The target is a ribosome-associated protein from Desulfovibrionales, and the sequence used here may cover just one domain of it. The binding site is a mostly helical surface, with a hydrophobic patch bordered by charged side chains.

Target sequence: MTEFMHGAGEDLRPSKSQRKRDMLALQELGRRLLELSPERIARMDLPDDLAEAVAFYHTLKDKEARRRQVQFIGVVMRGLDPEPIRQALDALDQIRFQHTDDFHQLEEWRDALVAGDQAALEEVTRRFDLDARQVERMAARAAAERAAGKPSREGRALFRLLRQALEKEKGGA

Starting minibinder, 82 residues long: MKELIEKLKKAVKDYIEKGDESAGKAFEEAIEEAAKYPKYGWIIAIFAEVIKEAFNRKASPEELRKLEELLEKLEEYIEKKS

The two are predicted to dock like this:
């Protein structure tokens, strides 16, 4: 920020297009910040101007008023250094990305089990200390549902079993 | 300020090595101490909330090591601004 305002021989001001892109990026950063729960935002102890702008956003119900408030939050962020906020939100996204990878892993396990994959059965029952007969029966029922074109009740039950096992394993630390 | 960042780094390291519930307590202490530094305290509070989220979600040791790297960047940022 200060770098371009301090041209030591040249005034290398950003173009009109660059300034617009920078402001839009700050607005997007503001939207990402507002996606956090109000309780979490309160604990971040934001600078007063930003905290007031965020609090006011949450009092608004009108869609257009909310949009204008996001624009205003972008202006407030320009007046302070947004880099720590950006780094924190990027880190939060990486943590949430791992949970998305867990979701896909759960789907892959469920689908492999329903297909009768013995390697998948051994993997999940050993890793999570699950009853292999129970898991096989659930998978067989899910396979029968799929073959009959029925709603996937047993497939969803199997997914929930695996999810609970994964959550217990991660929570046991 | 540097002492506060070192407390956060230690809490993350202890959680990685031991799965130590006291890591959450060290964190809450760091948040309370951040309130004493109005100029930079909000930056530490933001990063503490990220680390708290990682602990609450039982982040893997790999994810927690990335948070240690983030704390090193934070320390560098604060030193550059001081």
């Amino acid at each position: 920020m200060t770098e371009f305002m301090h041209g030591a021989g040249e005034d290398l001001r950003p173009s009109k297009s660059q300034r617009k892109r920078d402001m839009l990026a700050l607005q997007e950063l503001g939207r990402r910040l507002l996606e956090l729960s109000p309780e979490r935002i309160a604990r971040m102890d934001l600078p007063d101007d930003l905290a007031e702008a965020v609090a006011f956003y949450h009092t608004l119900k009108d869609k257009e008023a909310r949009r204008r408030q996001v624009q205003f939050i972008g202006v407030v962020m320009r007046g302070l250094d947004p880099e720590p906020i950006r780094q924190a939100l990027d880190a939060l996204d990486q943590i949430r990305f791992q949970h998305t990878d867990d979701f896909h892993q759960l789907e892959e396990w469920r689908d492999a089990l329903v297909a009768g994959d013995q390697a998948a059965l051994e993997e999940v029952t050993r890793r999570f200390d699950l009853d292999a007969r129970q898991v096989e029966r659930m998978a067989a029922r899910a396979a029968a549902e799929r073959a009959a074109g029925k709603p996937s009740r047993e497939g969803r039950a199997l997914f929930r079993l695996l999810r609970q096992a994964l959550e217990k394993e991660k929570g046991g630390a | 300020m540097k002492e506060l960042i070192e407390k956060l780094k230690k809490a993350v390291k202890d959680y990685i090595e031991k799965g130590d519930e006291s890591a959450g307590k060290a964190f809450e202490e760091a948040i309370e101490e951040a309130a004493k530094y109005p100029k930079y305290g909000w930056i530490i509070a933001i990063f503490a909330e990220v680390i708290k989220e990682a602990f609450n979600r039982k982040a893997s040791p790999e994810e927690l090591r990335k948070l240690e790297e983030l704390l090193e960047k934070l320390e560098e940022y604060i030193e550059k601004k001081s």

At the start, the binder's third helix lies across target M44, P84, I85, A88 and L92, with target R40, R43 and R96 nearby. Its fourth helix reaches target D81, Q87 and Q98. Every structure and effect described here is computed, and none comes from a measurement. Each design is made from, and compared with, the best one so far, called the incumbent.

## Design 1: positions 49 and 50

Problem: What happens with E to Y at position 49 and V to Y at position 50, both in the third helix?

Solution: The design scores far below the incumbent. Binder E49 originally forms salt bridges with target R40 and R43, while V50 sits against target A88, A91 and L92. The variant cannot be placed reliably, so its contacts are unknown. Lost charge pairing and crowding are both plausible, but neither substitution can be singled out.

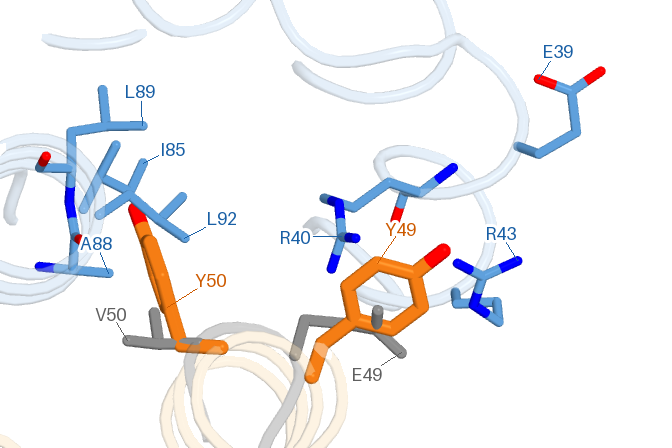
E to Y at position 49 and V to Y at position 50, overlaid on the earlier pose, with old side chains gray, new ones orange and target residues including R40, R43, A88 and L92 blue. These views use one predicted model apiece and draw its polar contacts as dashes; the text counts only contacts that most of the models share.

## Design 2: position 57

Problem: How does R to L at position 57, at the end of the third helix, fare?

Solution: It is predicted to be advantageous, and this design becomes the incumbent. The arginine touches target H99 but lies near the equally positive target R96. Leucine instead rests against target I95 and R96, probably replacing repulsion with nonpolar packing. The binder also shifts, bringing its W42 against target L50 and L80 while giving up some other contacts.

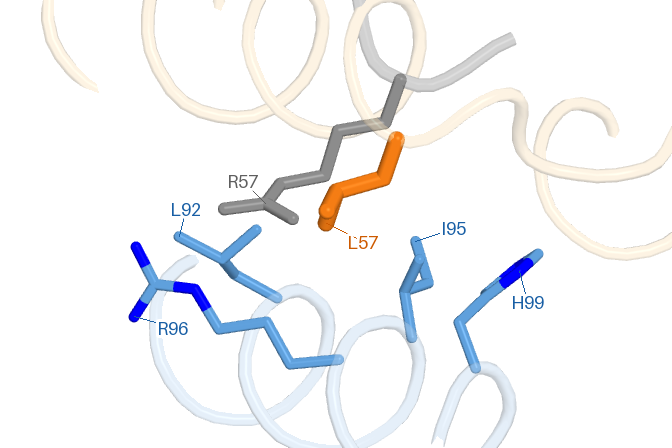
R to L at position 57, with target L92, I95, R96 and H99.

## Design 3: position 49

Problem: What does E to D at position 49 do?

Solution: It is predicted to be tolerated, with no real gain, so the incumbent stays. The shorter aspartate loses contact with target M44 but keeps the salt bridge to target R40. Charge may matter more than reach here.

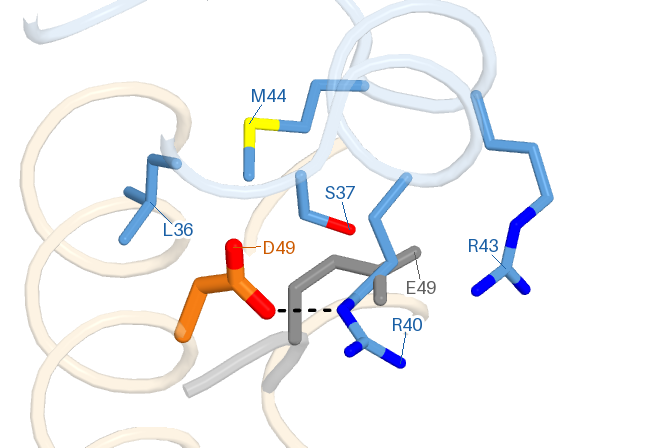
E to D at position 49, with target R40, R43 and M44.

## Design 4: position 43

Problem: Does I to L at position 43, early in the third helix, make a difference?

Solution: The design scores about level with the incumbent and is not kept. Isoleucine only grazes target P84, whereas leucine meets target I85, and binder E49 gains a hydrogen bond to target S37. Either hydrophobic shape seems acceptable.

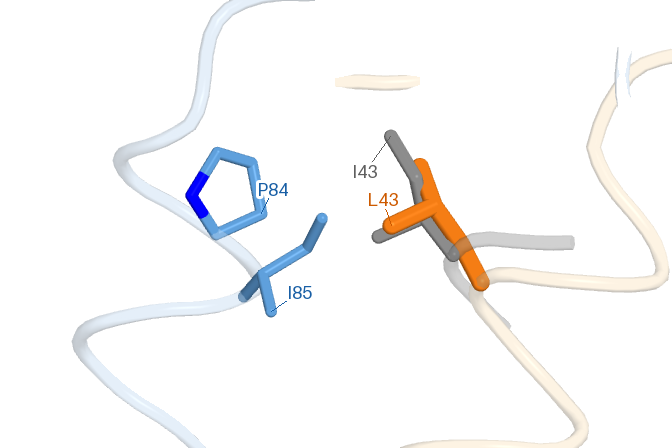
I to L at position 43, beside target P84 and I85.

## Design 5: position 47

Problem: What follows from F to P at position 47, within the third helix?

Solution: The predicted effect is negative. Phenylalanine covers target P84 and A88, while proline hardly reaches A88. Binder W42 also loses its contacts with target L46, L50 and L80. Proline lacks the backbone amide hydrogen that a helix uses, so distortion may compound the loss of the ring.

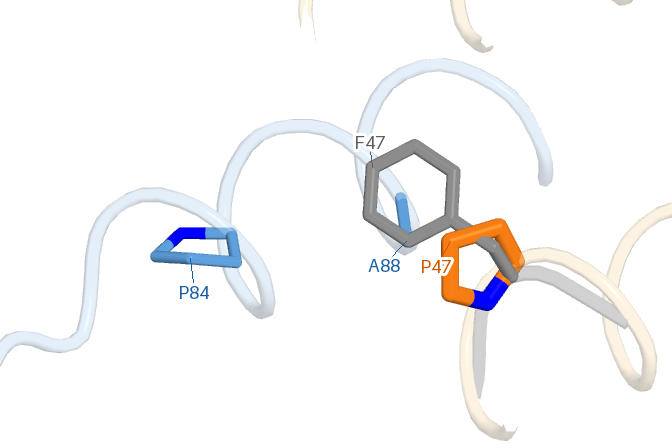
F to P at position 47, with target P84 and A88.

## Design 6: position 58

Problem: How about K to H at position 58, in the loop after the third helix?

Solution: This substitution is expected to reduce affinity. Lysine merely brushes target H99, and histidine makes no consistent contact. So small a difference at the interface does not explain the result.

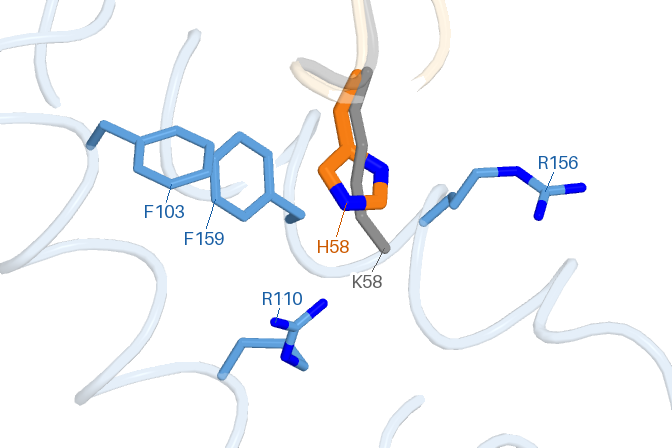
K to H at position 58, with the old binder overlaid on the new pose and target F103, R110, R156 and F159 drawn.

## Design 7: position 28

Problem: What is the effect of E to Y at position 28, in the second helix?

Solution: The predicted effect is neutral, and glutamate stays. It has no persistent partner in the incumbent, whereas tyrosine lies against target R40 and hydrogen bonds to it. An added contact does not necessarily make a better design.

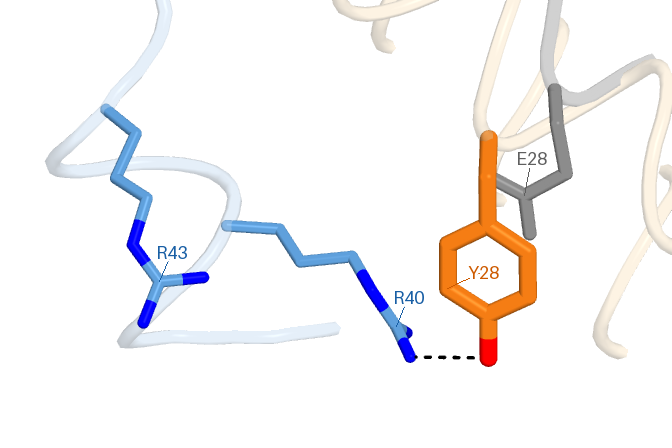
E to Y at position 28, near target R40 and R43.

## Design 8: position 35

Problem: Where does A to V at position 35, also in the second helix, leave the design?

Solution: It scores above the incumbent and replaces it. Alanine scarcely touches target D45, while the larger valine reaches target M44, plausibly extending the hydrophobic interface. Polar contacts appear too: binder E32 forms salt bridges with target R40 and R43, and binder E49 hydrogen bonds to target S37.

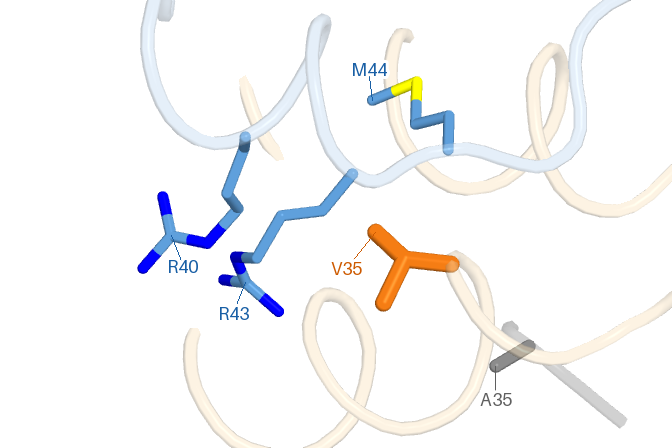
A to V at position 35, with the old binder overlaid on the new pose, beside target R40, R43 and M44.

## Design 9: position 57

Problem: What comes of L to V at position 57?

Solution: It is predicted to be damaging, so leucine stays. Valine contacts target H99 in place of R96, the binder shifts, and its E28, I31 and E32 lose contacts with target R40. Being uncharged is apparently not enough at this position. Leucine's longer reach or greater preference for helices may also count.

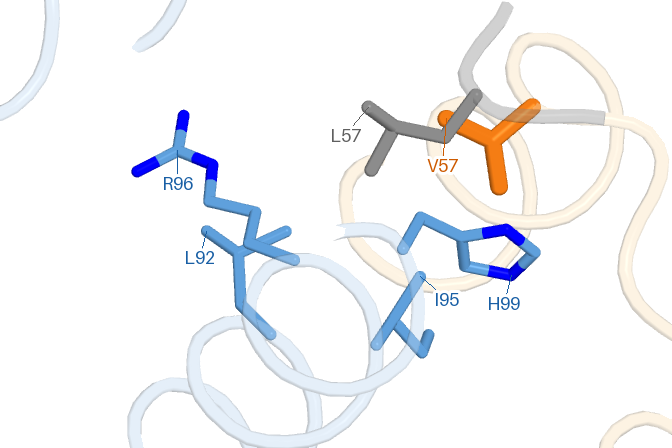
L to V at position 57, with target L92, I95, R96 and H99.

## Design 10: position 50

Problem: How does the design respond to V to A at position 50?

Solution: The predicted effect is strongly negative. Valine spans target A88 and L92, but alanine retains only L92. Binder A45 also parts from target M44, and binder E49 from target S37. Removing two methyl groups probably leaves the middle of the hydrophobic interface underfilled.

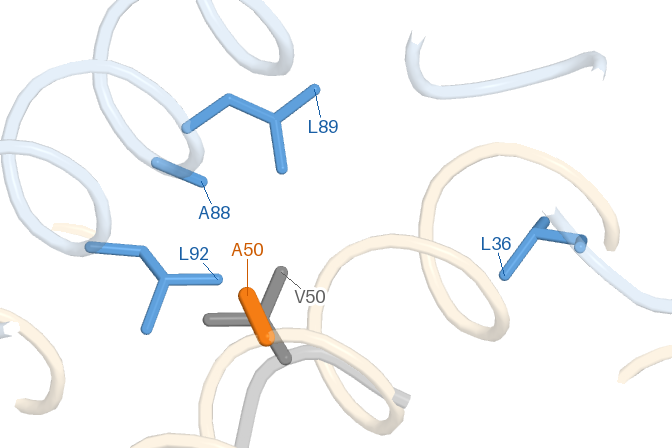
V to A at position 50, among target L36, A88, L89 and L92.

## Design 11: position 77

Problem: What does Y to H at position 77, in the fourth helix, bring?

Solution: The design scores below the incumbent. Both rings hydrogen bond to target D81 and lie against target D81 and P84, so the local contacts offer no explanation. Farther away, binder E32 loses its salt bridges to target R40 and R43, which may outweigh new packing on target I95 and P84.

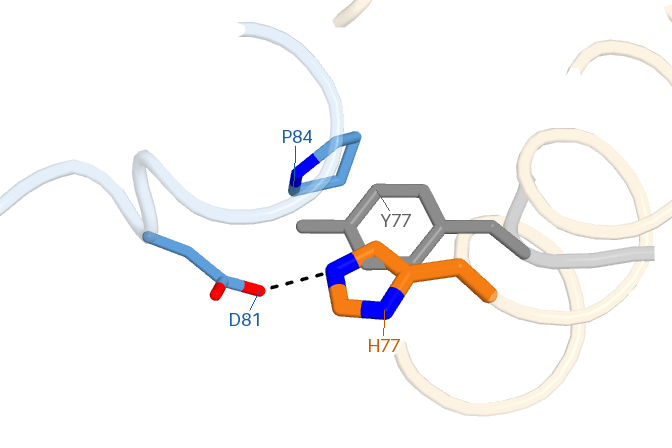
Y to H at position 77, with target D81 and P84.

## Design 12: position 58

Problem: How does K to R at position 58 compare?

Solution: It is predicted to be tolerated, and the incumbent is unchanged. Both side chains make only glancing contact with target H99. Taken with the histidine result, this suggests that the loop prefers a long, positively charged residue, though the contacts do not show why.

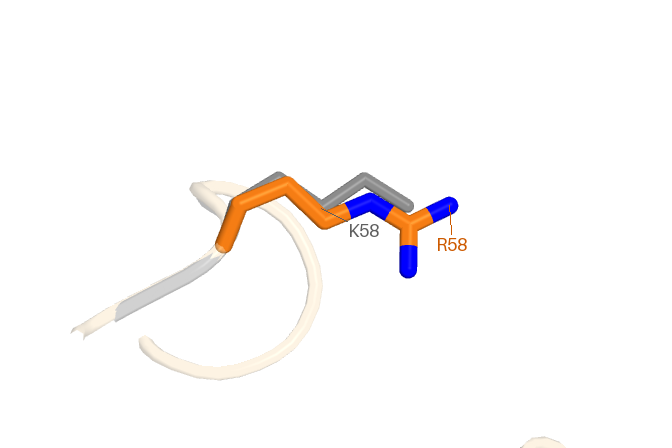
K to R at position 58, with no target residue near enough to draw.

## Design 13: positions 38 and 47

Problem: What happens when P to K at position 38, in a loop, accompanies F to M at position 47?

Solution: The pair is expected to reduce affinity sharply. Lysine makes fuller contact with target D45 than proline does, but methionine keeps only target A88, losing the ring's contact with P84. Binder V35 also leaves target M44. Poorer packing or a more flexible loop could be responsible, and this design cannot separate them.

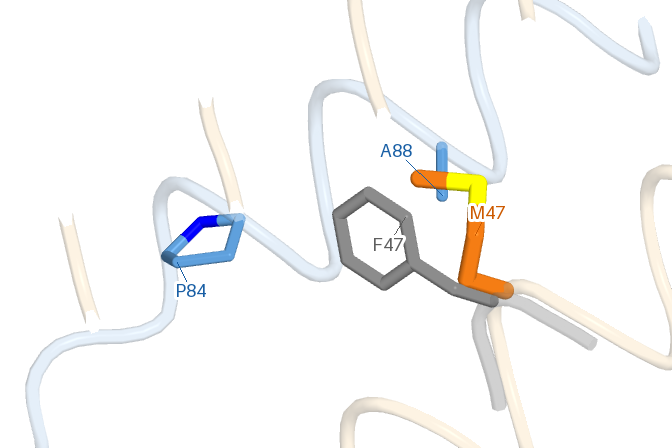
F to M at position 47, with target P84 and A88.

## Design 14: positions 49 and 77

Problem: What about E to M at position 49 together with Y to F at position 77?

Solution: Together they are predicted to be damaging. Methionine still touches target L36 but gives up glutamate's salt bridge to target R40 and hydrogen bond to target S37. Phenylalanine preserves the packing on target D81 and P84 but has no hydroxyl to bond with D81. The polar losses at either position could account for the decline.

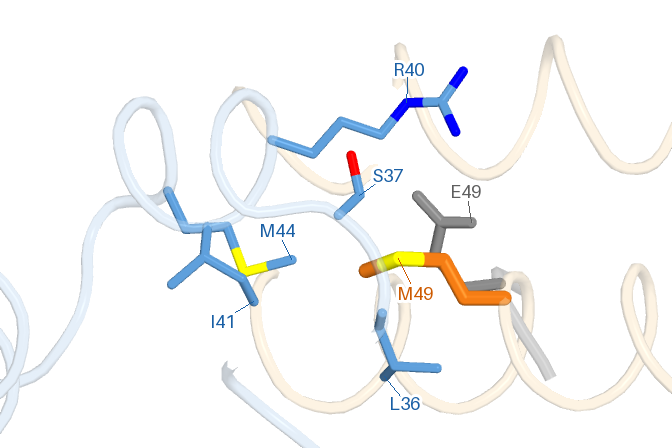
E to M at position 49, with target L36, S37, R40, I41 and M44.

## Design 15: position 53

Problem: What results from E to Y at position 53, in the third helix?

Solution: This design scores far below the incumbent. Glutamate lies against target L92 and forms a salt bridge with target R96. Tyrosine touches both but cannot pair with the charge, and binder W42 loses contact with target M44. Ring packing appears to be a poor replacement for an acid here.

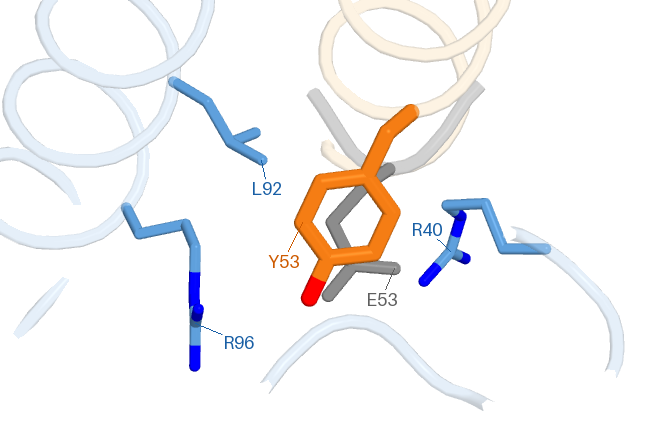
E to Y at position 53, with target R40, L92 and R96.

## Design 16: positions 46 and 49

Problem: How do I to L at position 46 and E to D at position 49 fare together in the third helix?

Solution: They are expected to enhance affinity, and both are kept. At position 46, leucine retains target M44 and I85 while exchanging target L33 and I41 for A88. Aspartate keeps the salt bridge to target R40 and touches M44 instead of L36 and S37. Binder E28 and I31 move from target R40 to R43. Aspartate alone is neutral in an earlier incumbent, but leucine is never tested alone, so the credit belongs to the pair.

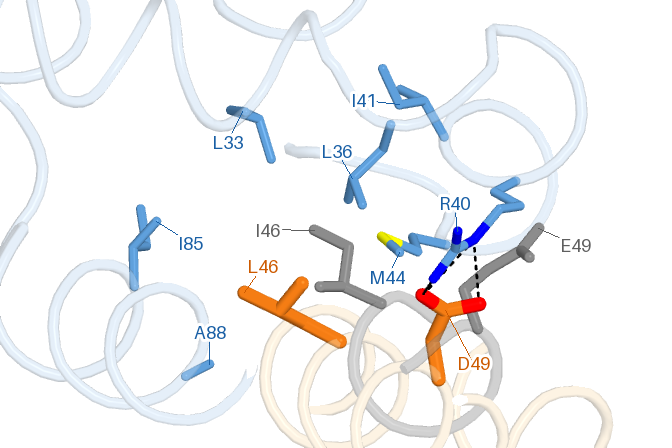
I to L at position 46 and E to D at position 49, with target residues including R40, M44, I85 and A88.

## What the target wants

Design 16 is the best overall. It scores far above the start, and its interface is predicted with confidence. It carries A to V at position 35, I to L at position 46, E to D at position 49 and R to L at position 57.

Final sequence: MKELIEKLKKAVKDYIEKGDESAGKAFEEAIEEAVKYPKYGWIIALFADVIKEAFNLKASPEELRKLEELLEKLEEYIEKKS

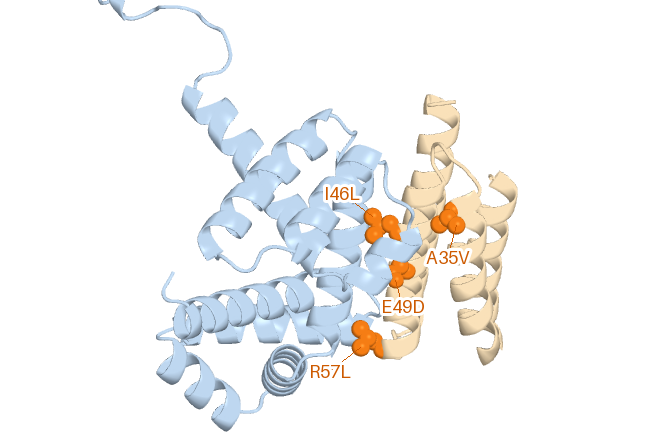
The final complex, with the target pale blue, the binder pale orange and side chains that differ from the start as orange spheres.

The predictions favor a hydrophobic face on the binder's third helix, where W42, L46, F47 and V50 together cover target M44, P84, I85, A88 and L92. Of the residues tried, phenylalanine does best at position 47 and valine at position 50. Toward the edges, the preference is for valine at binder position 35, leucine at 57 beside target R96, and tyrosine at 77 against target D81 and P84.

They also favor acids facing the target's arginines: glutamate or aspartate at binder position 49 for target R40, and glutamate at 53 for target R96 and R40. There is some freedom at binder positions 28 and 43, and position 58 accepts lysine or arginine.

The predictions argue against proline at binder position 47, alanine at 50, tyrosine at 53, arginine or valine at 57, and histidine at 58 or 77. Removing the acid at 49, enlarging 50 to tyrosine and placing methionine at 47 also look unfavorable, although that evidence comes only from paired substitutions.